# Editing a nanobody against a DUF2188 protein

The target is a DUF2188 domain-containing protein from Candidatus Peregrinibacteria.

Target sequence: MWFKCTPQRFVSHRKHDDKWIVKLAGAQRAAAVTEKKVDAVDIGRDIARRNKEELVIKDMKGRIQQKDSYGHDPRNISG

Starting nanobody, numbered sequentially along its chain: DVQLQASGGGSVQAGGSLRLSCVASQNLSDNATLGWYRQVPGSQRERVALIHLDFKKYAGSVEGRFTISRDNAKNSIYLQMNNLKPEDSAVYYCRANDDNSYWGQGTQVTVSS

Predicted complex (target, then binder):
Amino acid sequence: MWFKCTPQRFVSHRKHDDKWIVKLAGAQRAAAVTEKKVDAVDIGRDIARRNKEELVIKDMKGRIQQKDSYGHDPRNISG
Amino acid sequence: DVQLQASGGGSVQAGGSLRLSCVASQNLSDNATLGWYRQVPGSQRERVALIHLDFKKYAGSVEGRFTISRDNAKNSIYLQMNNLKPEDSAVYYCRANDDNSYWGQGTQVTVSS
């Protein structure tokens, strides 16, 4: 038995240089680094949409503010 | 350290075009977020455009007129600026972000009405 798990892509704050990063859960390197959160969110959403991931946006204290799923939506299943 | 060198600034009449170039001294990582910023004296630098892989984003005031691009073989990014307006006059800086962050030297753009 196998599961389809929606991969999670995080947008989080990197404290020591005050940047925002976009990183797939379990990855070693960030996929993107930006000065502003809004830019990291836009890049992260573009990647998550293309790759059918869940975008998880954190605040500066690491708390989850928002999740947007692009992988599975039971209300949107067709075919 | 990576050094970024911007060029292509100059004076142009409103409605004209300029193309800015920025060359990195070393290969930038594939995942670098690259961009163009501009600054008018007395203000903070504002992001004009950024590019990450195929993703591009622009300030609302330049959308439809400016195009950012990159050429990985030449370690370069570009800003094509069309239909220039006097409010586009500023010093333009290129920016690279990855594990480290780098600014280029500024290049002056002056648009006459």

All structures and binding effects described here come from computation, and none has been measured.

## The binder's loops on the target's strands and helix

Problem: Binder N31, in CDR1, rests against target A31. What does N31R do?

Solution: The edit is predicted to be harmless, ranking about level with the starting design, which remains the parent (the best design so far). Arginine lies along target R29, A30 and A31, and its backbone hydrogen-bonds to that of target V33. Repulsion from R29 may offset the added contact.

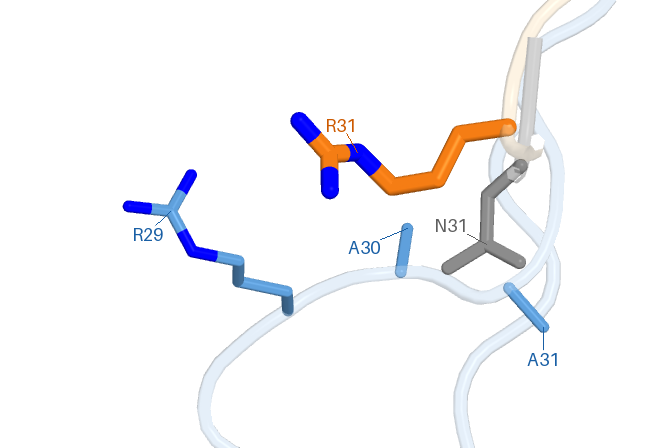
N31R beside target R29, A30 and A31, with the old side chain gray, the new one orange and target residues blue. Each close-up shows one of several predicted models, with close polar atoms joined by dashes; the text counts only contacts that most of the models share.

Problem: Binder S101, in CDR3, only grazes target K19. How does S101E compare with the parent?

Solution: The mutant ranks lower. Glutamate sits near target E35, and binder D99 loses its salt bridge to target R29. Bringing two acids together with no compensating partner is the likely cost.

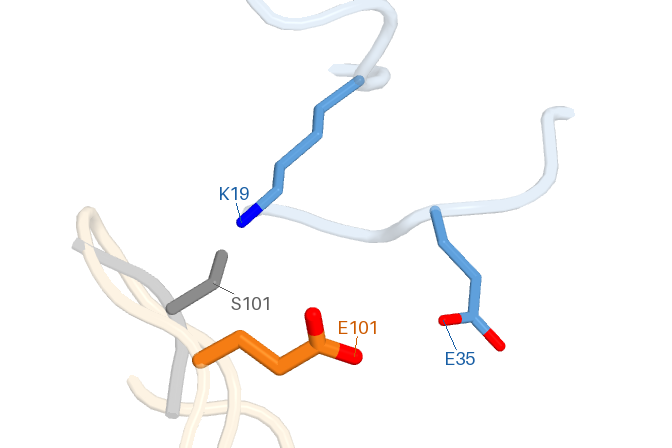
S101E with target K19 and E35.

Problem: Binder L50, in CDR2, leans on D39 and I43 of the target helix. What follows from L50F?

Solution: Computed binding is essentially unchanged, and leucine stays. The ring touches the same two residues, so its extra bulk appears to add little. Elsewhere, a salt bridge to target R50 forms while one to target R29 disappears.

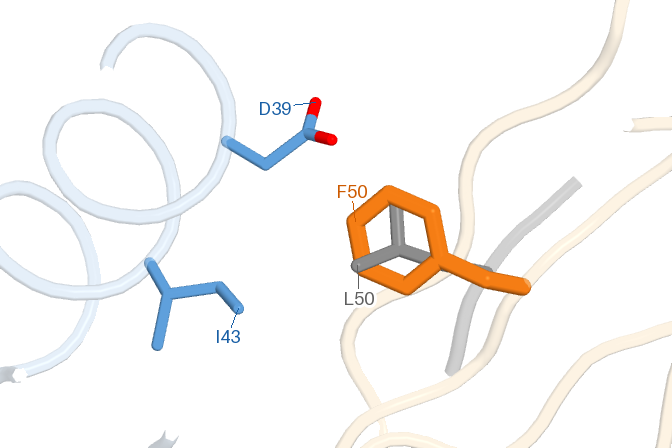
L50F with target D39 and I43.

Problem: Binder L53, also in CDR2, has no lasting contact with the target. What is the effect of L53R?

Solution: The predicted effect is positive, and this mutant becomes the parent. Arginine finds no consistent partner either. A backbone hydrogen bond appears between binder D98 and target R14, but the contacts do not clearly explain the gain.

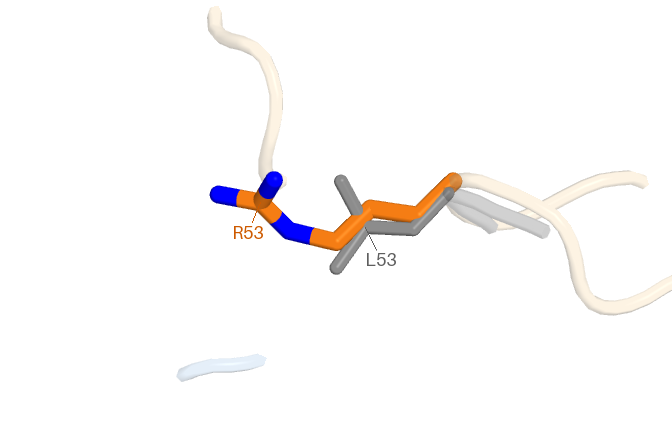
L53R, with no target residue near enough to be drawn.

Problem: Binder T33 hydrogen-bonds to the backbone of target V33, and binder R53 has no regular partner. In CDR3, R95 pairs with target E35 but lies near target K19, while N97 touches target V33 and hydrogen-bonds to E35. What do T33V, R53E, R95H and N97L do together?

Solution: Computed binding goes up, and all four edits enter the parent. Binder V33 nestles against target A32 and I43, E53 forms a salt bridge with target R50, H95 rests on target E35, and L97 spreads across target K19, V33, T34 and E35. More nonpolar contact and better charge matching plausibly outweigh the lost polar bonds, though no single edit can be credited.

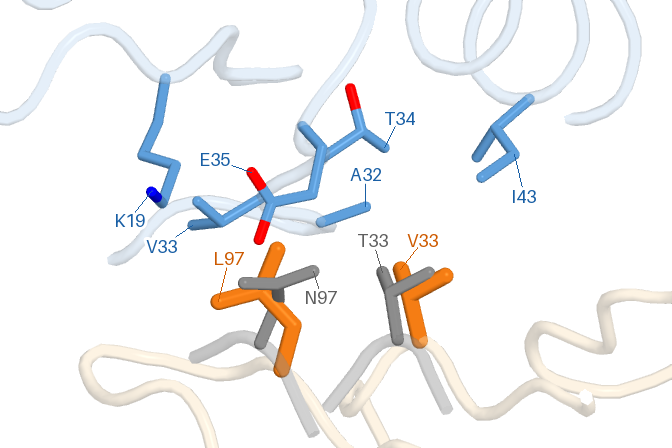
N97L and T33V with target K19, A32, V33, T34, E35 and I43.

Problem: Binder N31 now hydrogen-bonds to the backbone of target A30 as well as touching target A31. How does N31D fare?

Solution: It is predicted to be harmful. Aspartate gains a salt bridge to target R29 but gives up both earlier contacts. Unlike asparagine, its charged side chain cannot donate a hydrogen bond, which may explain the poor trade.

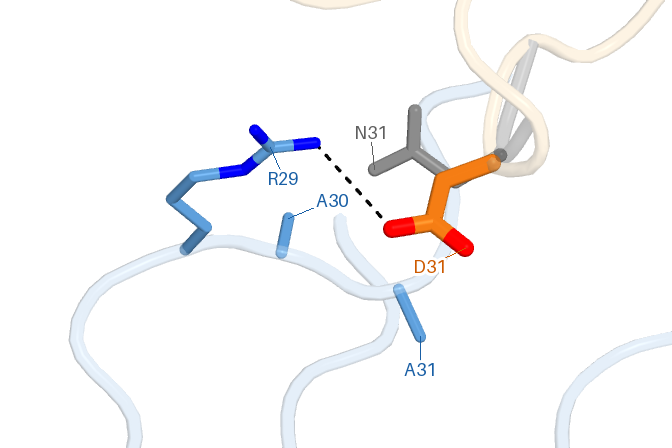
N31D with target R29, A30 and A31.

## The helix face and the neighbouring strands

Problem: Binder L50 touches target D39, and H52 contacts target A32 and I43 while hydrogen-bonding to the backbone of A31. Binder F55 covers target D42, I43 and D46, and L97 covers the strand patch of target K19, V33, T34 and E35. What happens with L50F, H52Y, F55S and L97I?

Solution: The mutant ranks far lower, and the prediction cannot place it reliably on the target, so there are no new contacts to interpret. Reshaping several interface side chains at once probably spoils the fit.

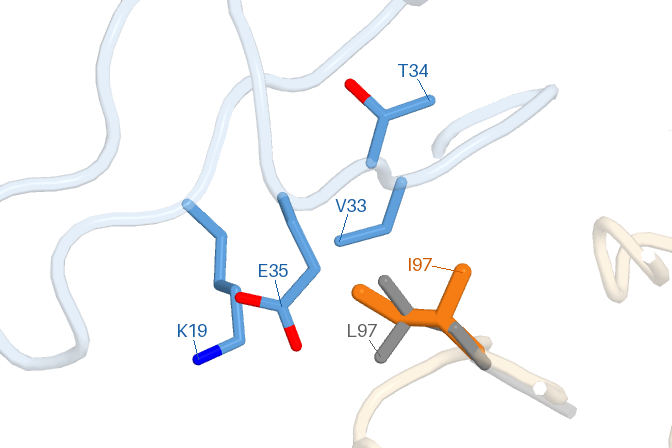
L97I with target K19, V33, T34 and E35.

Problem: Binder S29 brushes target R29, E53 pairs with target R50, H95 touches target E35, and L97 sits on the strand patch. Where do S29A, E53F, H95R and L97K leave the design?

Solution: Computed binding goes down sharply, again without a trustworthy arrangement of the complex. Removing the acid opposite target R50 and putting positive charges near target K19 could both hurt, but their effects cannot be separated.

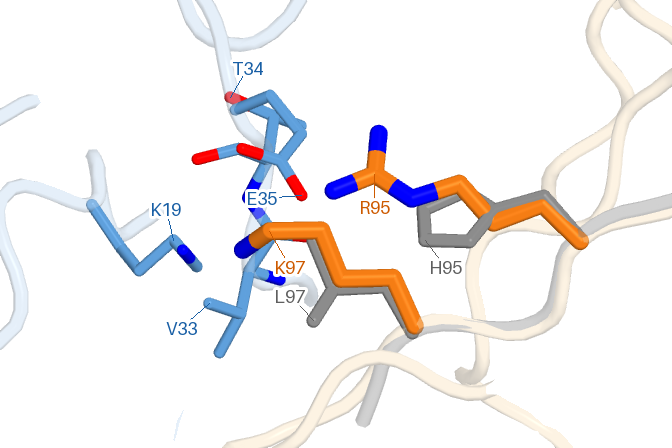
L97K and H95R, laid onto the earlier design's pose, with target K19, V33, T34 and E35.

Problem: The ring of binder F55 lies over target D42, I43 and D46. What does F55L do by itself?

Solution: The predicted effect is strongly negative. Leucine still reaches I43 and D46, though here it misses D42. Since both side chains are hydrophobic, the broad, flat shape of the ring is probably what suits this helix.

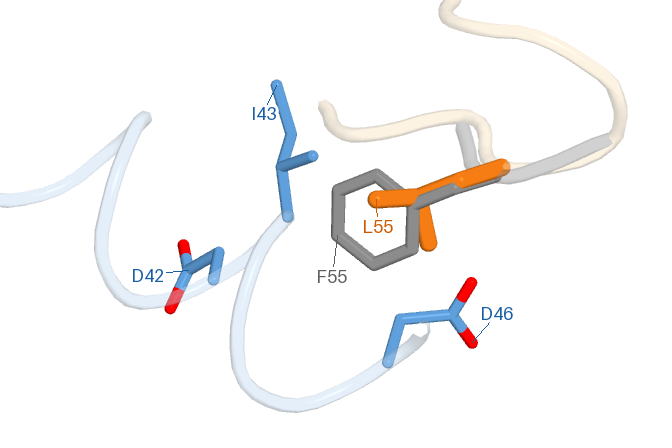
F55L with target D42, I43 and D46.

Problem: Binder N31 contacts target A30 and A31, binder V33 meets target A32 and I43, F55 covers the helix, and H95 touches target E35. How does a mutant with N31H, V33W, F55R and H95K rank?

Solution: It ranks far lower, and the binder shifts position. Its W33 reaches target I43, D46 and I47, while R55 pairs with target D46 but presses against the like-charged R50. Binder H31 and K95 hold no stable contacts, and H52 loses target A31 and A32. The bulky tryptophan may displace the binder, although the loss of F55 is also a suspect.

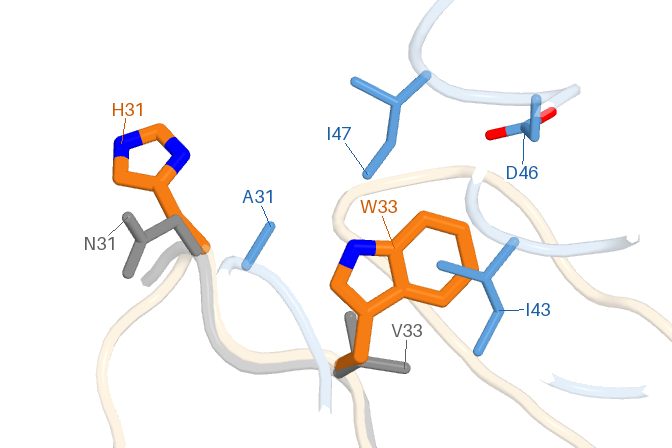
V33W and N31H with target A31, I43, D46 and I47, the old binder laid onto the new pose.

Problem: Binder S29 and N31 face the target's R29 to A31 stretch, F55 its helix and L97 its strand patch. What is predicted for S29G, N31R, F55L and L97M?

Solution: The combination is predicted to be very harmful. Binder G29 has no persistent contact, but R31, L55 and M97 keep their predecessors' partners, with R31 also meeting the positive target R29. The contacts explain little of so large a drop. F55L probably contributes, given its effect alone.

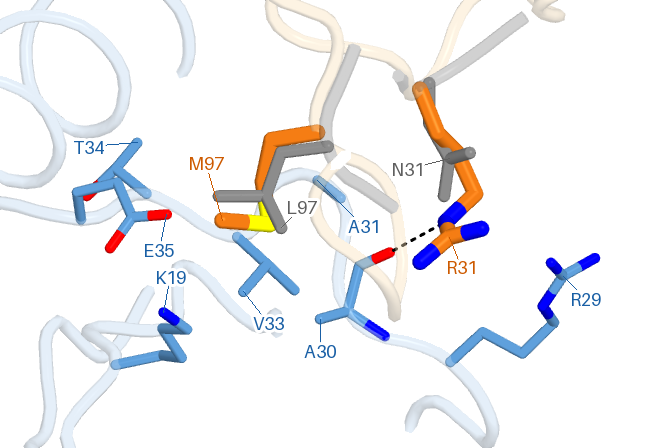
L97M and N31R with target K19, R29 to A31 and V33 to E35.

Problem: In this parent, binder S101 makes only glancing contact with target E35. What does S101D change?

Solution: Computed binding stays about level, so the edit is not kept. Aspartate forms a salt bridge with target K19 while sitting near the negative E35, and the two effects may cancel. The longer glutamate, in an earlier parent, has the repulsion without the bridge.

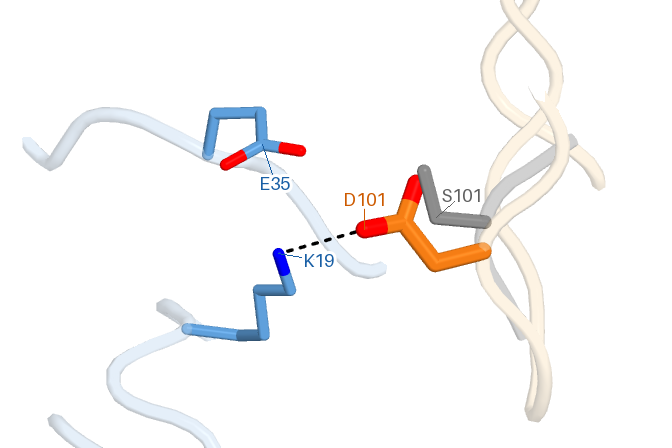
S101D with target K19 and E35.

Problem: Binder L50 touches target D39, E53 pairs with target R50, F55 lies on the helix, and L97 fills the strand patch. What comes of L50V, E53D, F55T and L97F?

Solution: The mutant ranks far below the parent, and no dependable model of its complex emerges. Shortening three helix-facing side chains while enlarging one on the strands may leave the surfaces mismatched.

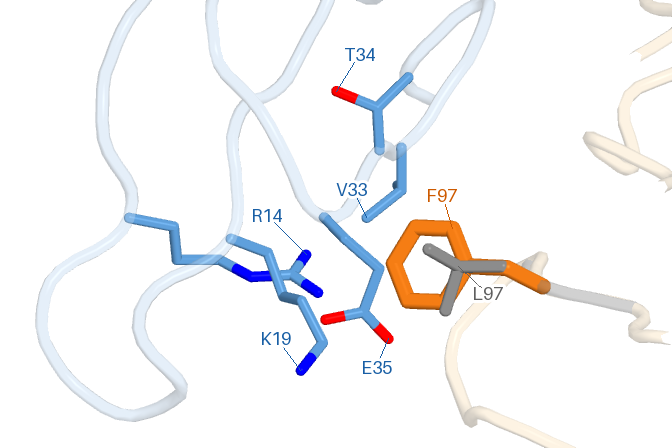
L97F, laid onto the earlier design's pose, with target R14, K19, V33, T34 and E35.

Problem: Binder F55 touches two target acids, D42 and D46, along with I43. How does the polar edit F55N fare?

Solution: Computed binding goes down steeply. Asparagine retains only the contact with D46. As with leucine, a smaller side chain seems unable to replace the ring's coverage of the helix.

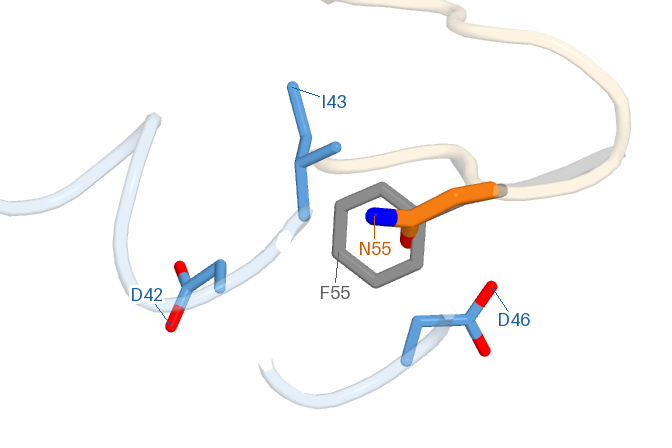
F55N with target D42, I43 and D46.

## CDR3, CDR1 and the loop at target R29

Problem: Binder D98 skims target V33, and binder S101 skims target E35. What do D98G and S101D do as a pair?

Solution: They are predicted to be helpful, and both are carried into the parent. G98 still hardly meets target V33, and D101 again pairs with target K19 near E35. Target R29 gains salt bridges from binder D30 and D99 and a hydrogen bond from N31. Because S101D alone is neutral, D98G appears to matter, either by itself or in partnership. Glycine may let the loop settle differently or relieve crowding among its acids.

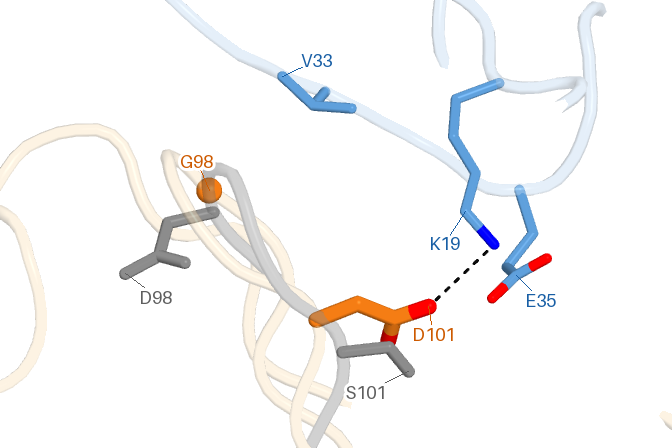
S101D and D98G with target K19, V33 and E35.

Problem: Binder N31 now hydrogen-bonds to target R29 and the backbone of A30, and touches A31. What is the effect of N31Y?

Solution: The predicted effect is large and negative. Tyrosine keeps no regular contact, and the links from binder D30 to target R29 and from binder H95 to target E35 lose a salt bridge and a hydrogen bond, respectively. The rigid ring probably cannot fit where the small amide does.

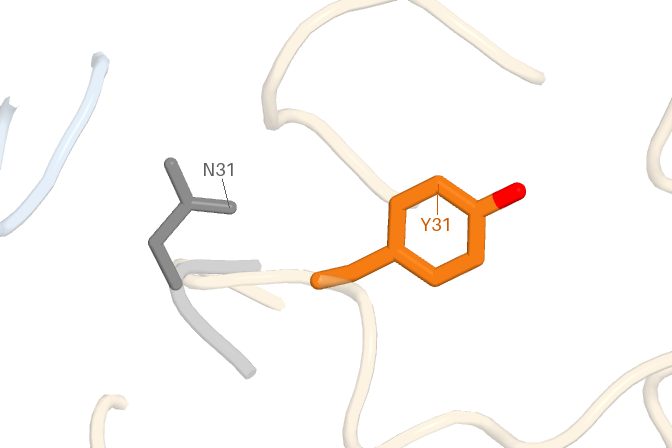
N31Y, the old binder laid onto the new pose, with no target residue near enough to be drawn.

Problem: With binder N31 engaging target R29, A30 and A31, how does N31D rank against this parent?

Solution: It ranks lower, as it does against the earlier one. D31 forms a salt bridge with target R29, but binder D30 loses its own. One bridge merely replaces another, so the lost A30 and A31 contacts likely go uncompensated.

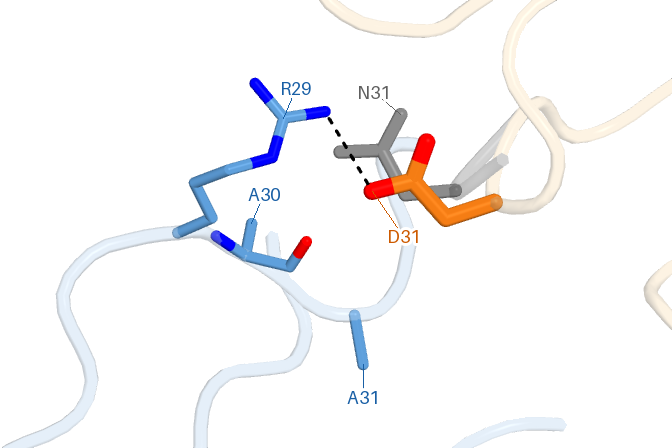
N31D beside target R29, A30 and A31.

Problem: Binder N31 holds target R29, A30 and A31, and L97 spans the strand patch. What results from N31T with L97M?

Solution: Computed binding goes down a long way. Methionine covers the same patch, but threonine keeps only target A31. Binder D30 also lets go of target R29, and H95 of target E35. The missing hydrogen bonds at position 31 are a plausible cause, though neither edit is tested alone.

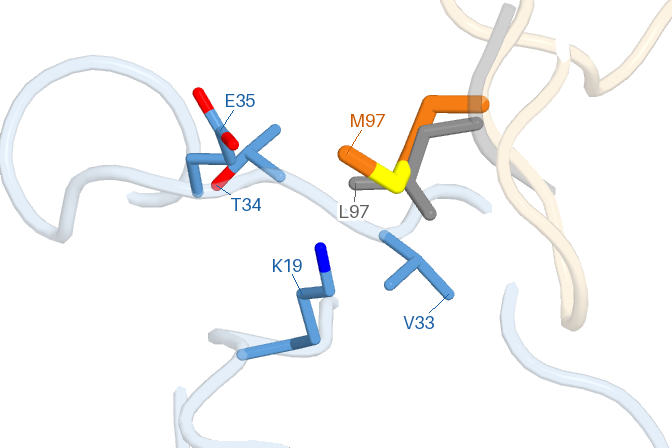
L97M with target K19, V33, T34 and E35.

## The whole interface

The best design overall carries T33V, L53E, R95H, N97L, D98G and S101D. It ranks far higher than the start, and its interface is predicted with confidence.

Final sequence: DVQLQASGGGSVQAGGSLRLSCVASQNLSDNAVLGWYRQVPGSQRERVALIHEDFKKYAGSVEGRFTISRDNAKNSIYLQMNNLKPEDSAVYYCHALGDNDYWGQGTQVTVSS

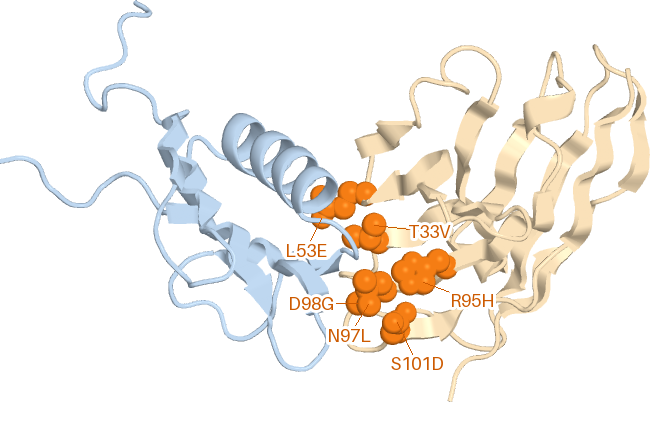
The final complex, with the target pale blue, the binder pale orange and side chains that differ from the start as orange spheres.

On the target helix, the predictions favor phenylalanine at binder position 55, over target D42, I43 and D46. Complementary charges surround it: binder R47 pairs with target D39, K57 with target D39 and D42, and E53 with target R50. Binder H52 and a compact valine at 33 span target A32 and I43.

On the strands, the favored design has a nonpolar leucine at binder position 97 and a histidine at 95 against target E35, although these are supported only as a group with binder V33 and E53. Glycine at 98 accompanies an aspartate at 101 that reaches target K19. At the target loop, the predictions favor asparagine at binder position 31, bonded to the backbone of target A30, with binder D30 and D99 around target R29.

For predicted binding, the changes to avoid are smaller side chains at binder position 55, aspartate or tyrosine at 31, an acid near target E35 with no positive partner, and combined edits that give up F55 or L97.